Student: The target is a YrhB family protein from Streptomyces, possibly just one domain of it. Its sequence is: MIEESRARELAEEFAKGYSLEMEFAIMPRPPVRRGDIAYFGCQSATFLRTRNWRDMAVGGGPVAVNLVTGECRMLGADEAAEMEL

The starting design, a 70-residue minibinder, is: SNETLEEAYKRFLRALKLIIEDGGKDPDIVDQFYDASESVVSLMYKSGSKEYAKKVEKLLKAEGVSVNLF

Folding the sequences together gives this model.
């Protein structure tokens, strides 16, 4: 299985390239793990640098990383809500 | 969470008022605002309520906050 530190790198790269309109980064906190999937919270990269609350993104992610395959995807808000992520 | 959409919306309004008054200086107030914002968005999706979605979006946009619904 992929180590957490490597999974975080994969999530970071995925989040960075996900949207042309806003750069996302992975939040500096532990992922939530459910079986073979690690869920990394993400947020506006601008907010993480500035801490200006008006730079905040609401309803982004998390990024799911499959620890067996390394595949990443962005969760929709409805799916994240249902999973209590 | 057992919070209803209406309860989440009221909590969101309180958190919004507090963060505007504070100016985003207290990290606990910022955290409360983020949590309340995420909760109301989550419950809007679960309920399918477009009425609350418009209200929340309008309030956030008035303060310049990006609303990114994935």
């Amino acid at each position: 299985m992929i180590e957490e530190s490597r999974a975080r790198e994969l999530a970071e790269e995925f989040a960075k390239g996900y949207s042309l309109e806003m750069e996302f980064a992975i939040m500096p906190r532990p992922p939530v793990r459910r079986g073979d999937i690690a869920y990394f919270g993400c947020q506006s990269a601008t907010f993480l640098r500035t801490r200006n609350w008006r730079d905040m993104a609401v309803g982004g992610g998390p990024v799911a990383v499959n620890l067996v395959t390394g595949e990443c995807r962005m969760l929709g808000a409805d799916e994240a809500a249902e999973m209590e992520l | 969470s057992n919070e209803t959409l209406e309860e989440a919306y009221k909590r969101f309004l309180r958190a919004l008022k507090l963060i505007i008054e504070d100016g985003g200086k207290d990290p606990d107030i910022v955290d409360q605002f983020y949590d309340a914002s995420e909760s109301v968005v989550s419950l809007m999706y679960k309920s399918g309520s477009k009425e609350y979605a418009k209200k929340v979006e309008k309030l956030l946009k008035a303060e310049g906050v990006s609303v990114n619904l994935f």

Where does it sit?

Tutor: All structures and binding outcomes here are computed, not measured. Binder helix 1 rests against target Trp53, helix 2 runs from there past Met56 and Val58 to Ala77 and Ala81, and helix 3 and the tail meet Arg54 and Val58. Each step makes substitutions in the template, the best binder so far.

Student: Does changing glycine 24 to tyrosine and phenylalanine 70 to asparagine reduce affinity?

Tutor: Yes, the predicted drop is large. Both original loop residues only graze the target, and the variant has no reliable pose, so contacts don't explain it.

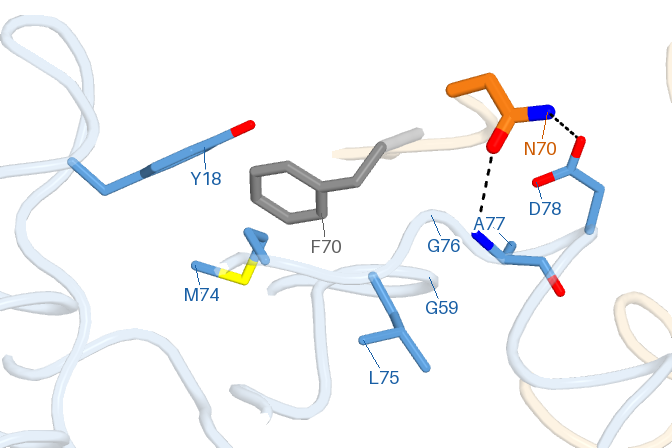
Phenylalanine 70 to asparagine near target Gly76 and Ala77, with the old side chain gray, the new one orange and target residues blue. Throughout, dashed lines are the polar contacts of just the one model drawn; the discussion ignores those that don't recur across predictions.

Student: If the template acquires glycine 64 to arginine and leucine 69 to alanine, which way would binding move?

Tutor: Downward, most likely. Position 64 still only brushes target Arg54, and 69 has no lasting contact either way. Binder Ser66 even gains a backbone hydrogen bond, leaving the decline unexplained.

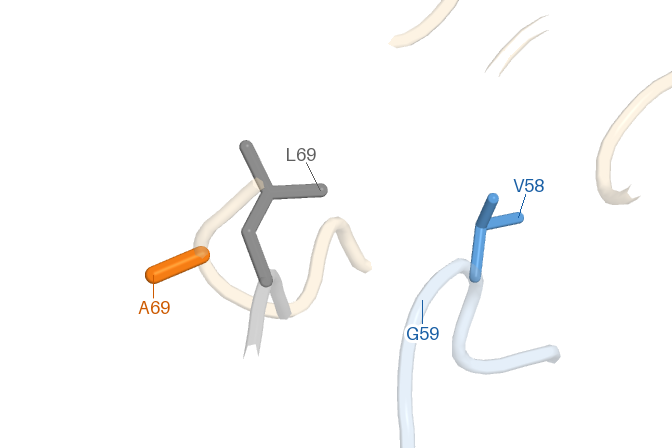
Leucine 69 to alanine, with target Val58 and Gly59.

Student: Would serine 37 to aspartate with phenylalanine 70 to glycine outcompete the template?

Tutor: No, plausibly it would lose. No dependable pose emerges. Binder Ser37 lies against target Val58, where burying a charge could be costly, though losing the ring at 70 may also matter.

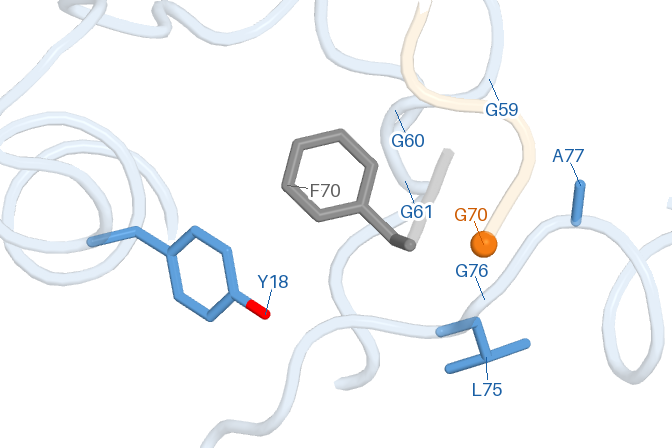
Phenylalanine 70 to glycine, with target Tyr18, Gly76 and Ala77.

Student: How should valine 30 to lysine with glutamate 38 to leucine rank?

Tutor: Below the template, by prediction. Leucine cannot keep Glu38's hydrogen bond to the backbone of target Gly59. Lysine also puts a charge where valine skims the target's hydrophobic Phe47 and Met56.

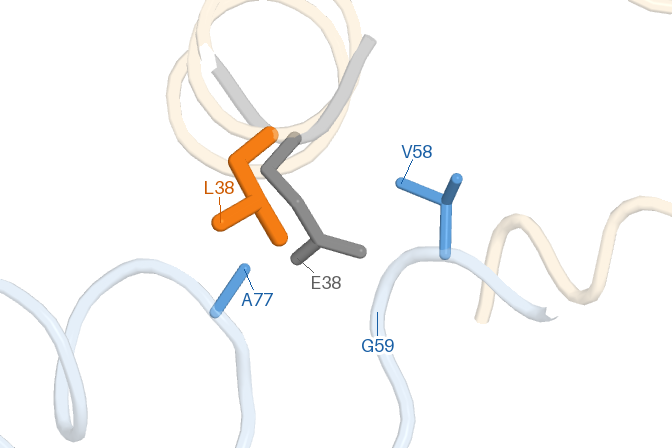
Glutamate 38 to leucine near target Gly59 and Ala77, with the old binder laid onto the new pose.

Student: How do tyrosine 34 to glutamate and tyrosine 45 to methionine change affinity?

Tutor: They probably raise it, and this becomes the template. Glu34 keeps tyrosine's contact with target Met56, adds Phe47 and forms a salt bridge with Arg51. Met45 still covers target Ala77 and Asp78. Binder Asp31, Glu38 and Lys46 gain salt bridges to target Arg51, Arg29 and Glu84 respectively, though Glu38 releases Gly59. Better charge pairing may explain the gain.

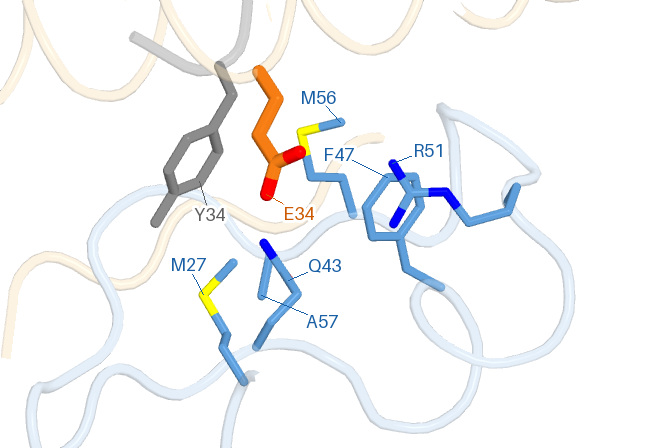
Tyrosine 34 to glutamate, with target Phe47, Arg51 and Met56.

Student: In deciding what to keep, should we expect worse binding from serine 37 to leucine with methionine 45 to tyrosine?

Tutor: Yes, worse is expected. Leu37 still meets target Val58, and Tyr45 adds Ala81, but both salt bridges to Arg51 disappear. Perhaps the bulkier side chains keep helix 2 from seating properly.

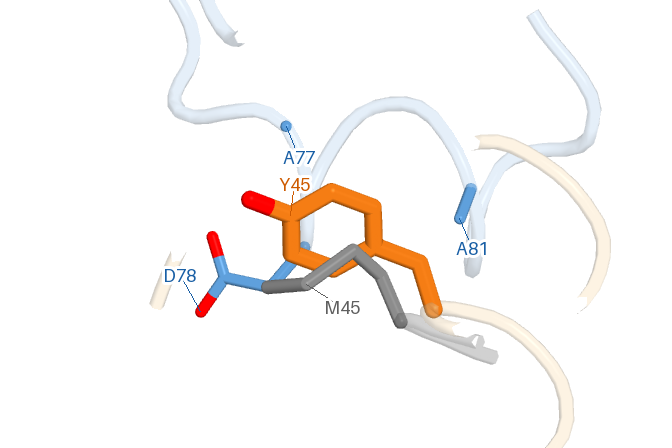
Methionine 45 to tyrosine, with target Ala77, Asp78 and Ala81.

Student: Does changing serine 42 to phenylalanine and serine 66 to phenylalanine reduce affinity?

Tutor: No, it is predicted to raise it, so both carry forward. Phe42 lies against target Ala81 and Glu84, where serine hardly reaches. Phe66 adds target Glu21 to Met22 and Ala57, keeping the backbone hydrogen bonds to Met56 and Val58. The extra buried surface presumably outweighs losses that include binder Glu38's salt bridge.

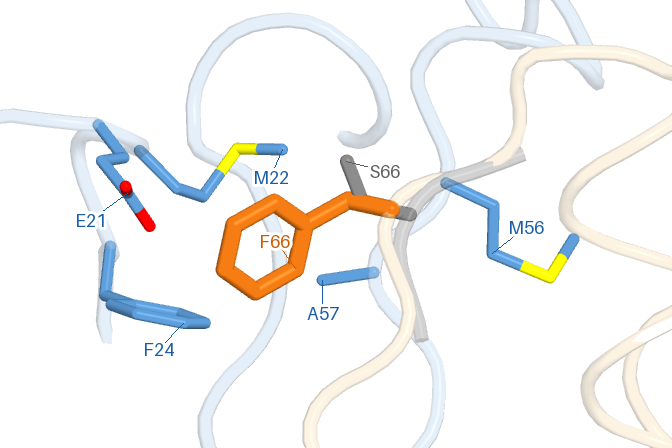
Serine 66 to phenylalanine, with target Glu21, Met22 and Ala57.

Student: Where would binding go with glutamate 34 to tyrosine and phenylalanine 66 to glutamate?

Tutor: Sharply downward, most likely. Tyr34 touches more of the target but cannot form a salt bridge with Arg51. Glu66 loses target Glu21, Ala57 and the backbone bond to Met56, and its charge seems ill suited to a greasy patch bordered by another glutamate.

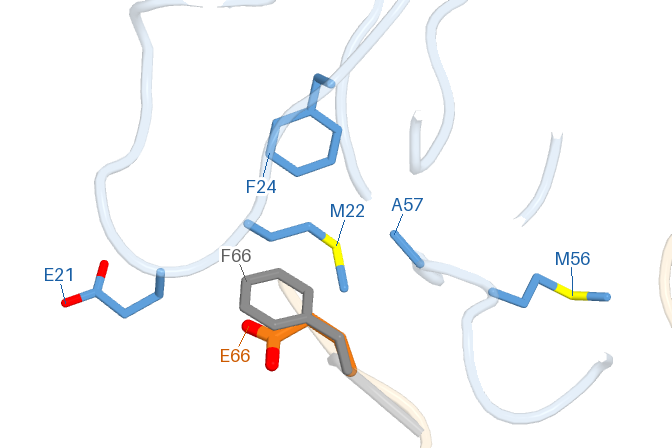
Phenylalanine 66 to glutamate, with target Glu21, Met22 and Ala57.

Student: Would lysine 46 to glycine with leucine 60 to valine outcompete the template?

Tutor: No, plausibly it would lose by far. Glycine gives up the salt bridge to target Glu84 and may loosen the helix, while the shorter valine scarcely reaches target Val58, which leucine presses against. Binder Glu34 also loses its salt bridge.

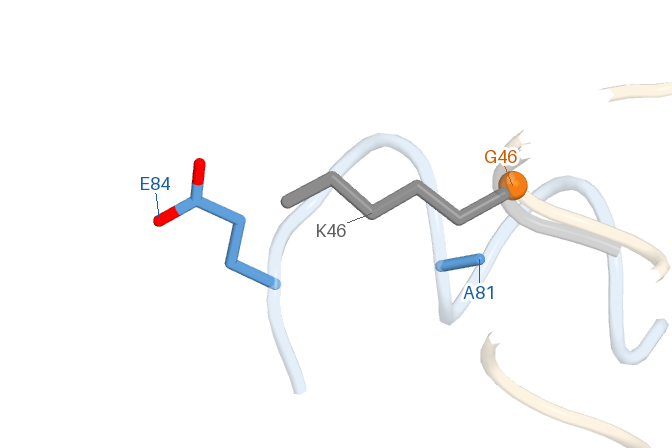
Lysine 46 to glycine, with target Ala81 and Glu84.

Student: How should phenylalanine 33 to glutamate with lysine 46 to arginine rank?

Tutor: Far below the template in the predictions, with no trustworthy pose. Arginine keeps its charge, so the likelier cause is a carboxylate replacing the ring against target Trp53 and Met56, though neither substitution is tested alone.

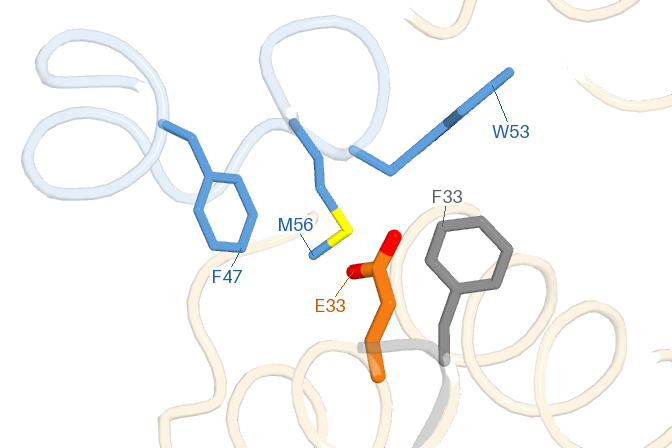
Phenylalanine 33 to glutamate, with target Phe47, Trp53 and Met56.

Student: How do methionine 45 to glutamate and valine 65 to alanine change affinity?

Tutor: They probably lower it greatly. Glu45 hydrogen-bonds to the backbone of target Asp78 but sits near its negative side chain, suggesting repulsion. Ala65 loses target Met56. The binder shifts, giving up contacts with target Phe47 and Asp31's salt bridge to target Arg51.

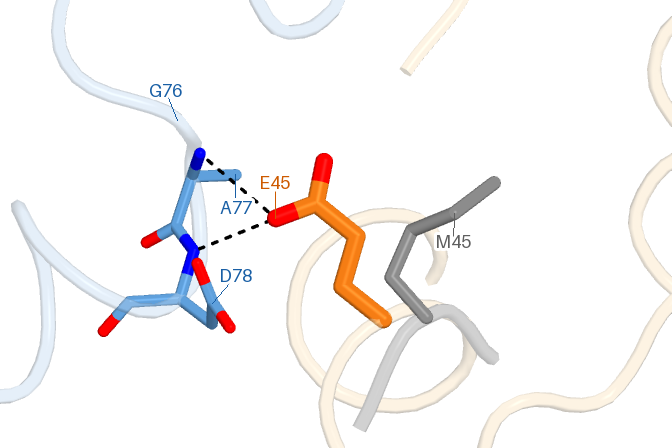
Methionine 45 to glutamate near target Ala77 and Asp78, with the old binder laid onto the new pose.

Student: Should glutamate 34 to asparagine with phenylalanine 66 to valine bind worse than the template?

Tutor: Yes, much worse, as modelled. Short, neutral asparagine keeps target Met56 but loses Phe47 and Arg51. Val66 retains the backbone bonds yet loses target Glu21 and Ala57, suggesting that size matters there as well as hydrophobicity.

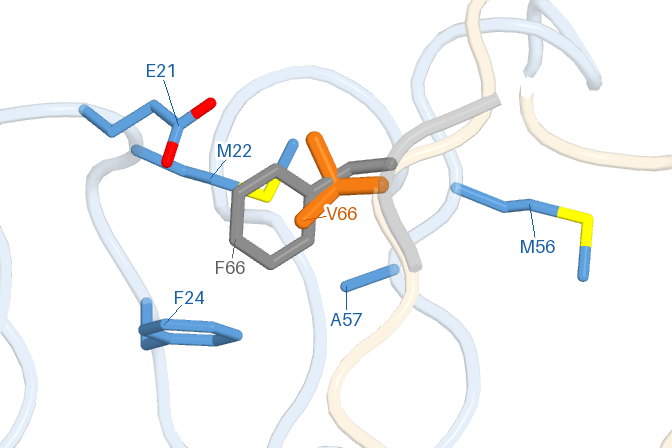
Phenylalanine 66 to valine, with target Glu21, Met22 and Ala57.

Student: Does changing aspartate 31 to tyrosine and glutamate 34 to tyrosine reduce affinity?

Tutor: Yes, a reduction is predicted. Both salt bridges to target Arg51 go. Tyr31 finds no stable partner and Tyr34 keeps only target Met56, so rings seem poor replacements for these acids.

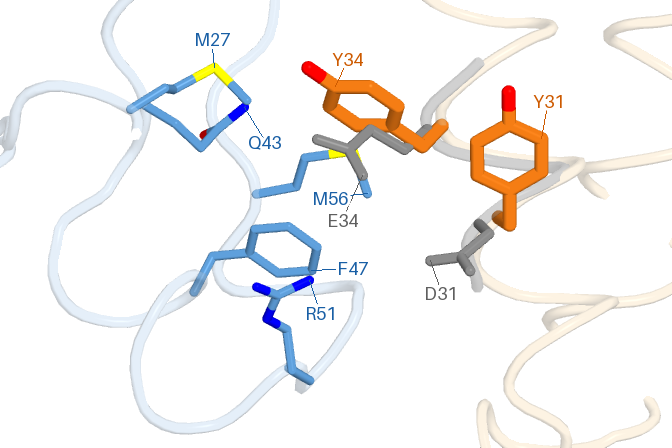
Aspartate 31 to tyrosine and glutamate 34 to tyrosine, with target Phe47, Arg51 and Met56.

Student: If the template acquires glutamate 38 to methionine and valine 65 to alanine, which way would binding move?

Tutor: Steeply downward, most likely. Position 38 loses only a faint contact with target Arg29, but Ala65 trades target Trp53 and Met56 for Arg54, and binder Glu34 loses its salt bridge. Both Ala65 variants fare badly, hinting that valine's bulk matters, although each has a second substitution.

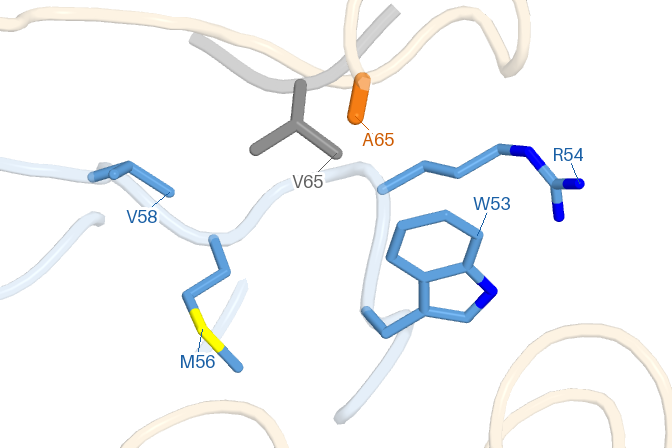
Valine 65 to alanine, with target Trp53, Arg54 and Met56.

Student: Would isoleucine 19 to valine with serine 37 to threonine outcompete the template?

Tutor: Yes, plausibly it would, and it becomes the template. Val19 keeps the contact with target Trp53. Thr37 nestles against target Met56 and Val58, where serine only skims Val58, though binder Phe66 loses its backbone bond to Met56. One added methyl may fill a gap too tight for leucine, but Val19 could share the credit.

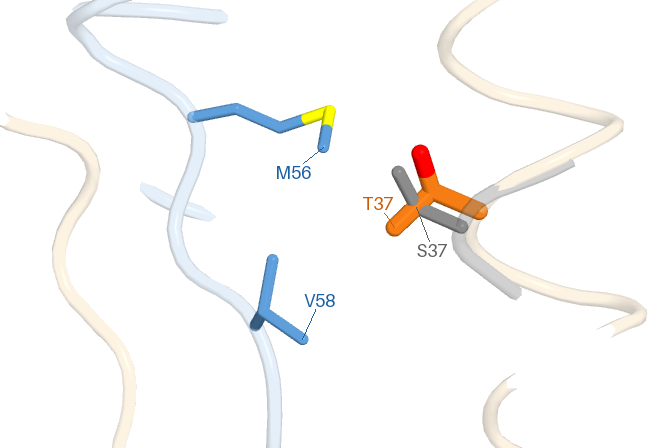
Serine 37 to threonine, with target Met56 and Val58.

Student: How should leucine 18 to glutamate with glutamine 32 to glutamate rank?

Tutor: About level with the template, by prediction, so the template stays. Neither position makes lasting contact with the target before or after, which may be why the charges are tolerated.

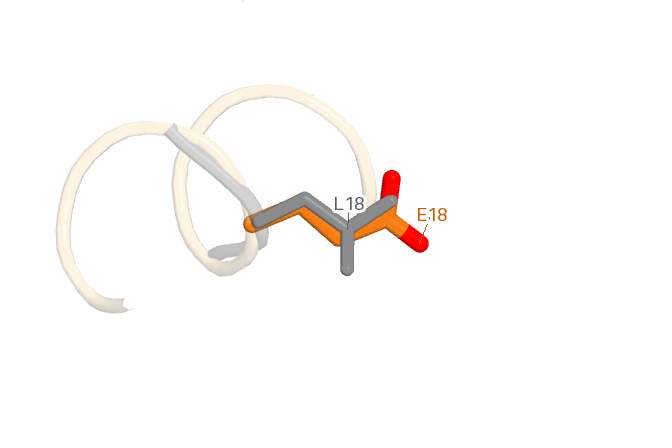
Leucine 18 to glutamate, with no target residue near enough to draw.

Student: Which design is best overall?

Tutor: The one carrying Val19, Glu34, Thr37, Phe42, Met45 and Phe66. It has a confidently modelled interface and is predicted to bind far better than the start: SNETLEEAYKRFLRALKLVIEDGGKDPDIVDQFEDATESVVFLMMKSGSKEYAKKVEKLLKAEGVFVNLF

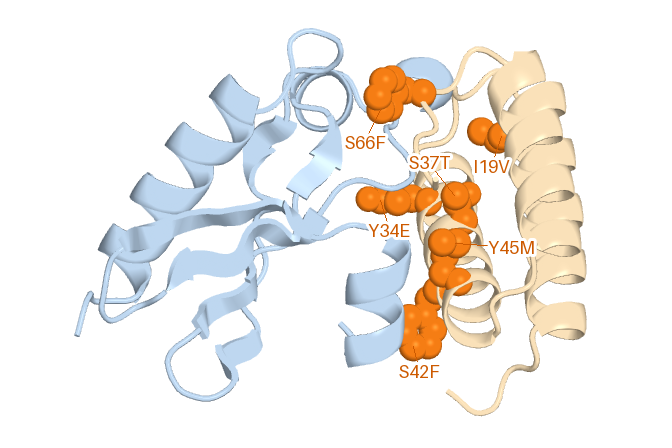
The whole final complex, target pale blue and binder pale orange, with side chains that differ from the start as orange spheres.

Student: What does this target want from a binder?

Tutor: With the caution that substitutions come in pairs, the predictions favor a hydrophobic center. Binder Leu16, Val19, Ile20, Phe33 and Val65 surround target Trp53, while Leu60 and a small, neutral Thr37 meet Val58. Farther out, they favor rings at binder positions 42 and 66, and flexible methionine at 45 over target Ala77 and Asp78.

Opposite charges line the rim: binder Asp31 and Glu34 for target Arg51, binder Glu63 for target Arg54, and binder Lys46 for target Glu84. The binder's Phe66 and Asn68 add backbone hydrogen bonds to target Val58.

The predictions argue against acids at binder positions 33, 37, 45 and 66, bulk at 37, smaller side chains at 46, 60, 65 and 66, and removing the partners of target Arg51.